# Mutations in a nanobody modelled against the isomerase mll1393

A loop tryptophan, approached by all three CDRs of the starting nanobody, marks this site on mll1393, an uncharacterized isomerase from Mesorhizobium japonicum. All structures and mutational effects described here are computed predictions, not measurements.

Target: MQTRNYLLYDVFTTERLAGNPLAVVLDCKGLDTIAMQAIAREFNLSETVFVLPPDNPKHKNRIRIFTPDYEMPFAGHPTVGSAIALAELAGESGAGIFVLEENIGPVRCAVSRHDGAAFAEFDLAKLPEPLQLEADPQAIGAALGLAPHEIGFENHRVAFWSAGVPYVTIPVANLEAAGRIRLDNQAWSELAPRKSEWAFASPYVYCRETVNHESAFHVRMIVPGTPSYEDPATGSAAAAFAGAIMHFDAPTDGISQLWIEQGLEMGRPSRIRLELTVQGGKLASARIGGHAVKVADGKLFI

Starting nanobody: ELQLVESGGGLVQAGGSLTVSCAASGFTFSRYAMGWSRQAPGKERELVAGISSGGSTYYADTVKGRFTISRDNAKNTLYLQMNSLKPEDTAMYYCARGLYGRWDYPYFDYWGQGTQVTVSG

Folding the sequences together gives this model.
């Protein structure tokens, strides 16, 4: 019988029992892929992280990221949560920069502390790009249970963006409209573009009106399914959304930091920070960041 | 009305071959990944084969090299050609439609009523 210690963090939040939960399994040398996948299924969280020694001794660690069903090459909240968890485990109290090795490649993470809460951010490996959308925007609204006049605000329109994982970005009029969305899976499946040859892209609903005054946008992300699943905080979608922000809001040159609130309707309030570096009217780089807080720790008997 | 109707099951001797098919209606067949699952008595349902909307295929290790999945988008029909059948292949075979999944692995969450395949040894 072998044991492994694990940590449970809530990511994209300063408050426990909010944000996107993450399990971080420590000292995973000697676990094979089948075992890691089984442990991730046991946790049944959006993702579980497995901490390994780095291949390059100058790097902090290697991590592998699993959903209950498959391994991811990279994911946003696991990277933020792991960076914070590993820094705290090492007793590191100040600001720091280190590299986590992920299947997509090395990821440079910056960790800091703000008002008793740990914060981490990383550079996007891939900037958002526009994708072709053939679907009728009014039909998309109907699949969400919204009237045509509730789709859009200002110059924002339905679009399709990817910074690795593609999302249908859907502006809605206000918080009231966002709060009423109800995904019709059949209708969505008949009109949605694909995120892969195996699956349809998910809707990413956003509006300018926000619950928290510090937020730039209020968002909801719903994974189609039977039943559908609403994600508390979606880093890959915020990365894709940076494309929509650049296209429709056209921020001026320089560095802009935006807080995006998510998960409020499903009961796990979350905040993702999106940093945009704009040069010559174009996005030069972007960062995803947020807080994370430890909830629990324990041992796996495996 | 969304429907997946399997047919072509039956009794076959070990080493034999059988093709099962699935007629789909109520949705735009060509848009979806499709697949076959099976469930033997007292066992959990297992994924046997999948085919993406673009024609990429997946096979469980237990059937790889013996089974071939294909689709005819003009006829809204999914097929599973099963060769070199073994008694262990005895199961109810279910047509499945992919609504949700990951970029390189099928996930199916809607199934038909199934067709029985019995392989006698």

Numbering is sequential along each chain and follows no antibody scheme. Binder A33, S52, Y58 and P106 surround the tryptophan, target W198. CDR1 meets target S189 and E190 on a helix, CDR2 hydrogen-bonds to R194 and E197, and CDR3 reaches the loop carrying G225 and T226. Each mutant is made from, and compared with, the reference, meaning the best design so far.

## G98V+L99D+W103Y

Predicted binding is weaker with G98V+L99D+W103Y, so the starting design remains the reference. Binder L99 rests against target N185 and G225, whereas D99 only grazes G225 and T226. V98 brushes target W198, and the ring at position 103 moves from M72 to T67 and P68. The nanobody shifts, and its Y32 loses hold of target E190.

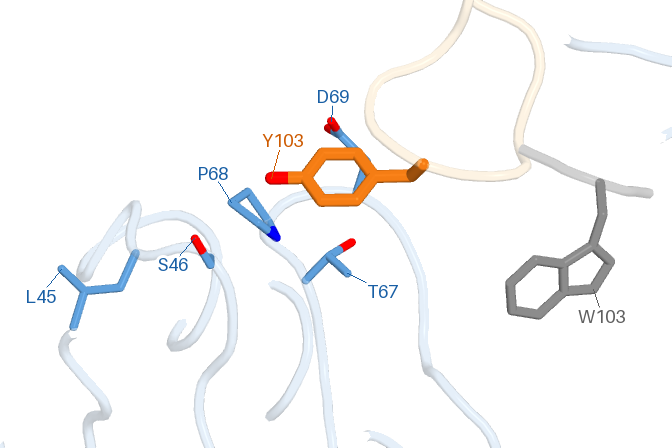
W103Y near target T67 and P68, with the old binder laid onto the new pose (old side chain gray, new orange, target blue). Here and below, any dashes link polar atoms that lie close in one sampled model; some don't hold up in repeat predictions, and the text doesn't count them.

## Y32K+G50W+S56H

Y32K+G50W+S56H is predicted to impair binding severely and is discarded. In the reference, binder Y32 contacts target S189, E190 and F200, G50 skims W198, and S56 hydrogen-bonds to E197. The mutant cannot be placed reliably, so crowding of target W198 by the new tryptophan is only a possible explanation.

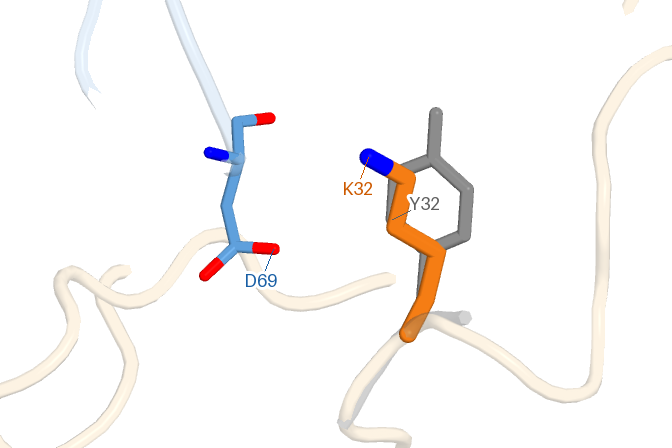
Y32K and target D69, with the old binder laid onto the new pose.

## L99D+W103Y+Y107S

With L99D+W103Y+Y107S, the modelled interaction gets stronger, and this mutant becomes the reference. Binder D99 gives up the leucine's contacts, Y103 leaves target M72 to graze D69, W198 and A199, and position 107 remains unengaged. The benefit may come from a shifted pose, in which binder Y100 meets target N185, R102 meets V223, and Y105 hydrogen-bonds to D69. The first mutant shares L99D+W103Y, so the difference between them lies at position 98, 107 or both.

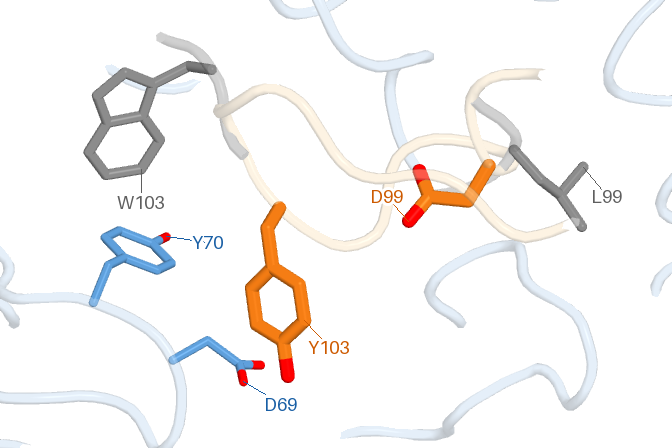
W103Y and L99D with target D69 and Y70, the old binder superposed on the new pose.

## A33T+S107Y

A33T+S107Y is expected to reduce affinity slightly and is not kept. Binder T33 lies against target W198 as alanine does, and neither residue at 107 holds a lasting contact. The hydrogen bond from binder Y105 to target D69 disappears, which may explain the small cost.

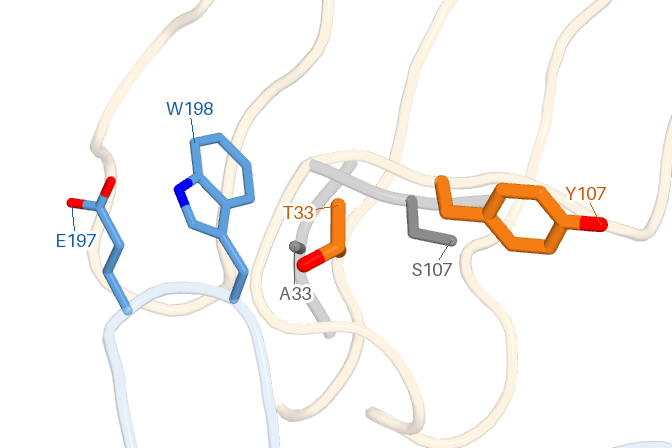
A33T and S107Y with target E197 and W198.

## R31K+Y103L

The modelled interaction gets weaker with R31K+Y103L, and the reference stands. Binder R31 hydrogen-bonds to the backbone of target S189 and A192, a role suited to its branched guanidinium. K31 instead concentrates on E190, forming a salt bridge. Binder L103 gains contact with target K195 and S196, but the pose shifts and Y100 leaves target N185, P224 and G225. Either mutation could be responsible.

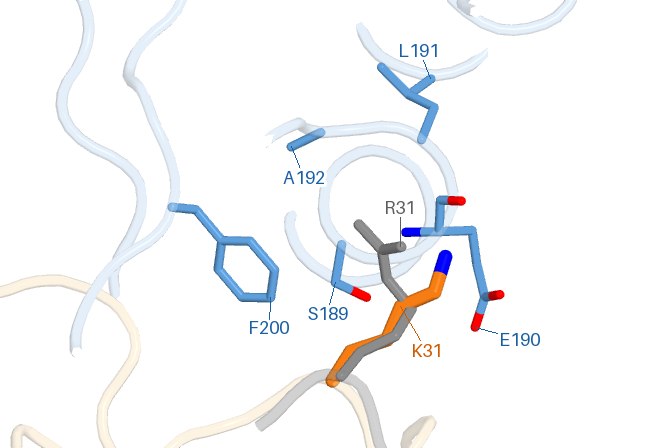
R31K beside target S189, E190, A192 and F200.

## G98D+S107Y

G98D+S107Y is predicted to improve binding greatly, and both mutations are carried forward. Binder D98 lightly contacts target R194 and W198, which the glycine does not reach, while Y107 stays unengaged. Neighbouring D99 now settles against target G225 and hydrogen-bonds to both backbone and side chain of T226. The new carboxylate may complement R194 and help position CDR3, although its effect is not isolated.

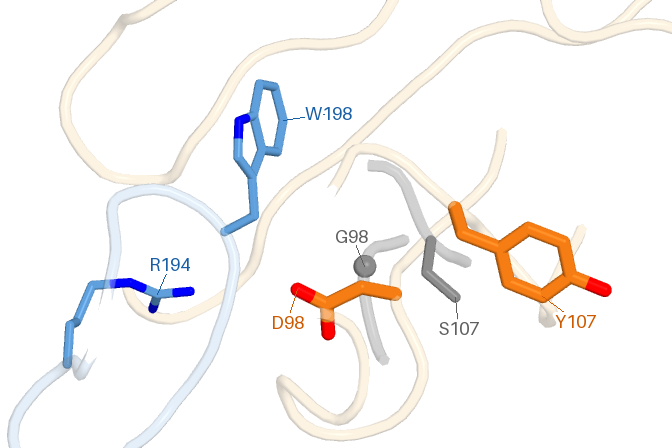
G98D and S107Y with target R194 and W198.

## R97K+D98G+Y107S

Predicted binding is far weaker for R97K+D98G+Y107S, which is dropped. Binder positions 97 and 107 have no lasting target partner before or after, and G98 gives up the light contacts with target R194 and W198. Binder D99 and Y110 each lose a hydrogen bond to target T226, suggesting that the mutated residues support this anchor indirectly.

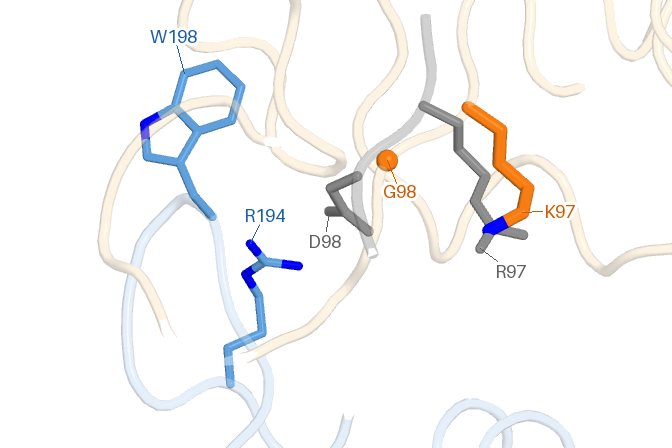
D98G and R97K with target R194 and W198.

## T28K+Y107K+D109G

T28K+Y107K+D109G is expected to reduce affinity sharply, leaving the reference unchanged. Binder K28 touches target E190 without the threonine's hydrogen bond, while K107 gains a salt bridge to D69. Binder D99 loses its contact with target G225 and its bond to the T226 backbone. Position 109 engages the target in neither design, but a glycine there may loosen CDR3.

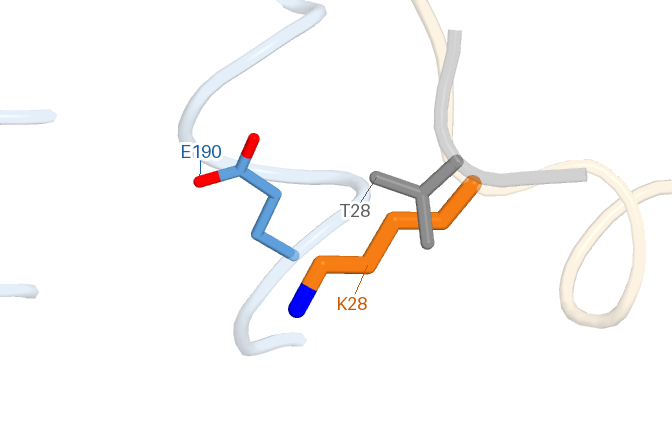
T28K beside target E190.

## D98Q+Y107S

D98Q+Y107S is predicted to impair binding and is set aside. Binder Q98 gains a hydrogen bond to the backbone of target W198, and position 107 remains out of contact. These contacts do not explain the decline, though the loss of negative charge near target R194 may contribute.

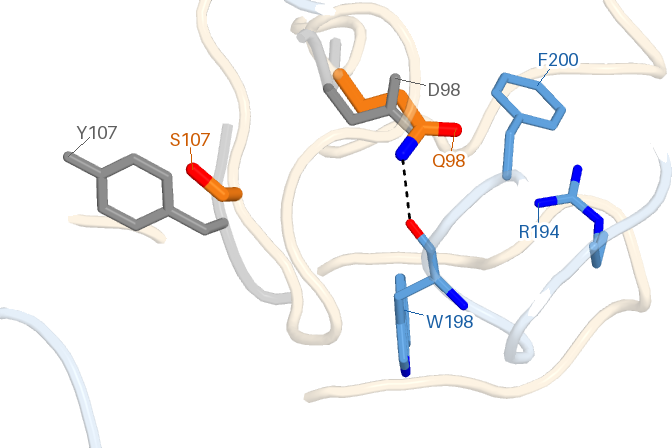
D98Q and Y107S with target R194, W198 and F200.

## T28R+Y107K

With T28R+Y107K, predicted binding is slightly stronger, giving a new reference. Binder R28 replaces the threonine's hydrogen bond to target E190 with packing and a salt bridge, a plausible source of the gain. K107 finds no consistent partner in this model, and binder S56 gains contact with target E197.

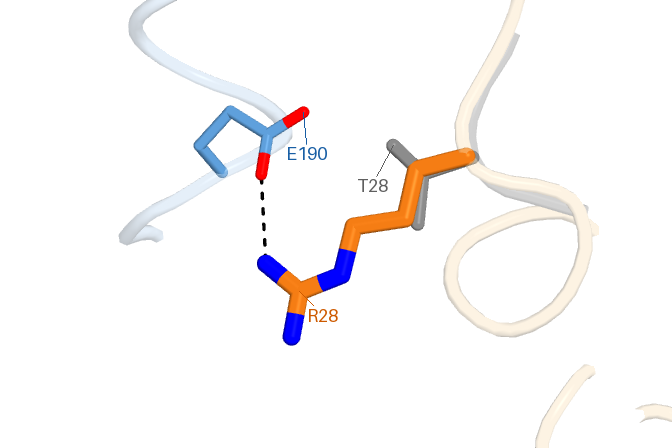
T28R beside target E190.

## R28K+F108M

The modelled interaction probably gets weaker with R28K+F108M, so the reference is retained. Binder K28 still touches target E190 but lacks the salt bridge, despite keeping the charge. M108, like the phenylalanine, only skims target W198.

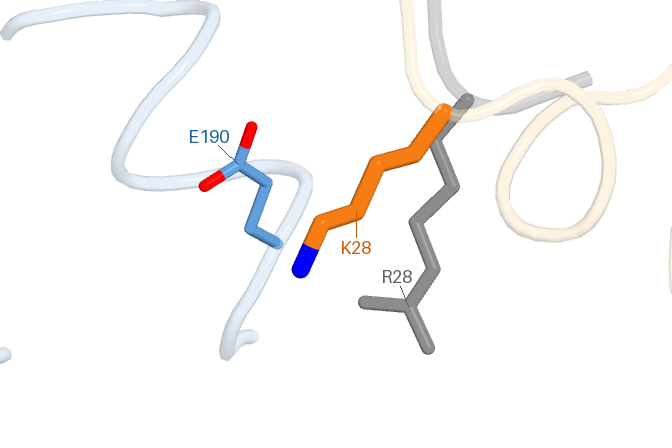
R28K beside target E190.

## P106F

P106F alone is predicted to impair binding severely and is rejected. Both residues lie against target W198, and the contact changes are modest: binder S53 gains a bond to the backbone of target E197, while S56 loses its packing there. Proline's compact, rigid ring may maintain a CDR3 shape that phenylalanine cannot.

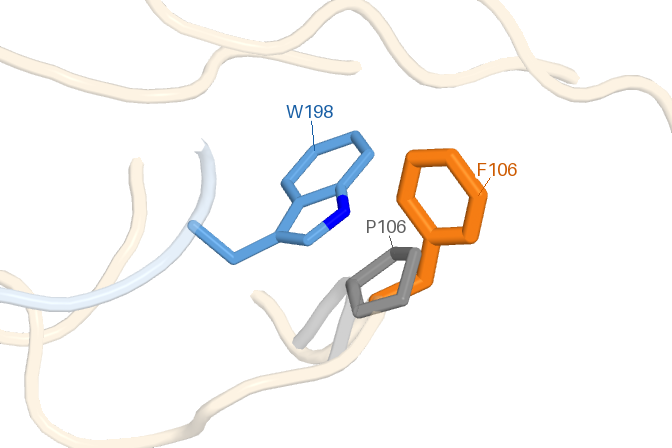
P106F beside target W198.

## R28K+G35A

R28K+G35A is expected to reduce affinity and is not carried forward. Lysine again loses the salt bridge to target E190, while binder position 35 remains out of contact. Binder F108 gains packing against target W198, but S53 loses its bond to R194 and R102 leaves G225. The repeated decline suggests a preference for arginine at 28, although R28K is never tested alone.

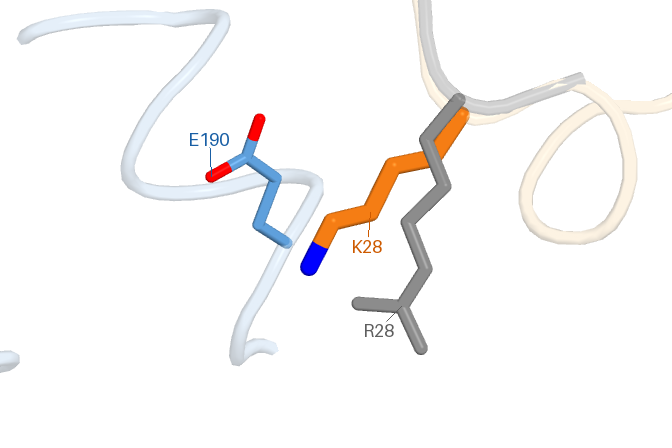
R28K with target E190.

## D99N

D99N is expected to enhance affinity slightly, and the mutant becomes the reference. Binder N99 keeps the contact with target G225 and the hydrogen bonds to T226. Binder Y100 gains contact with G225, while R28 loses packing against target E190. A neutral amide may suit this uncharged stretch because it supplies hydrogen bonds without burying a charge.

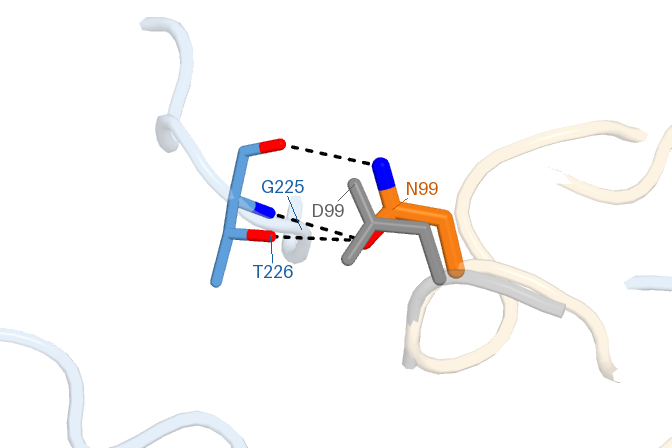
D99N beside target G225 and T226.

## R28T+N99S

Predicted binding is weaker with R28T+N99S, so neither mutation is kept. Binder T28 hydrogen-bonds to target E190, replacing the arginine's bond to that residue's backbone. The shorter S99 still reaches the backbone of target T226 but loses its side chain and G225. Binder Y100 also leaves this loop, consistent with a looser CDR3 grip.

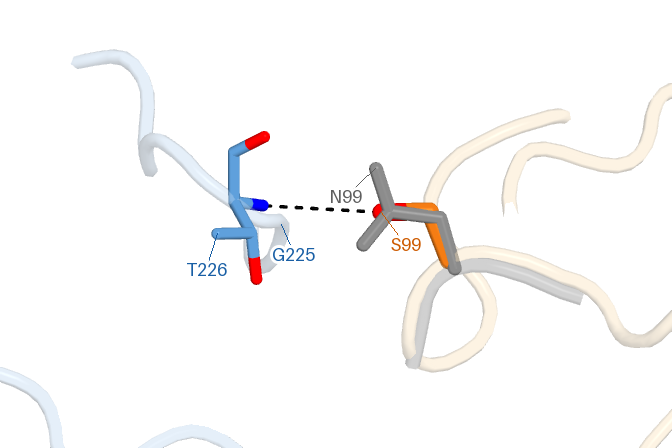
N99S beside target G225 and T226.

## The resulting design

The best design is the D99N mutant, which differs from the start by T28R+G98D+L99N+W103Y+Y107K. Its predicted binding is far stronger than that of the starting nanobody, and its interface is modelled with confidence.

Final nanobody: ELQLVESGGGLVQAGGSLTVSCAASGFRFSRYAMGWSRQAPGKERELVAGISSGGSTYYADTVKGRFTISRDNAKNTLYLQMNSLKPEDTAMYYCARDNYGRYDYPKFDYWGQGTQVTVSG

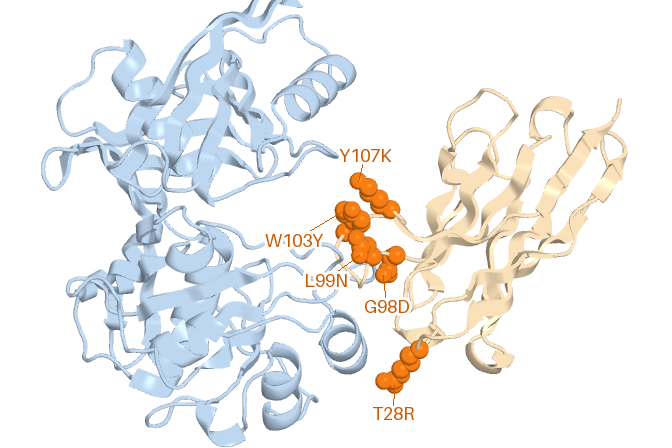
The final complex, with the target pale blue, the binder pale orange and side chains that differ from the start as orange spheres.

## What the predictions favor

Around target W198, the predictions favor compact binder residues: A33, S52 and especially P106. At the target's S189–E190 helix, they favor arginines at binder positions 28 and 31, both bonding to target backbone in the final model, together with Y32.

Target G225 and T226 are best served by a polar residue at binder position 99 that reaches both backbone and hydroxyl, with asparagine slightly ahead of aspartate. Binder Y100 and Y110 add support, and the best designs carry aspartate at 98. Target D69 pairs with binder Y105 and K107, although no mutant isolates position 107.

The clearest change to avoid is replacing binder P106 with a bulky phenylalanine. Combined mutants also argue, less directly, against lysine at 28, 31 or 32, added bulk at 50 and 56, and disturbing R97 or D109 at the base of CDR3. A new salt bridge or hydrogen bond does not ensure stronger predicted binding when established contacts are lost elsewhere.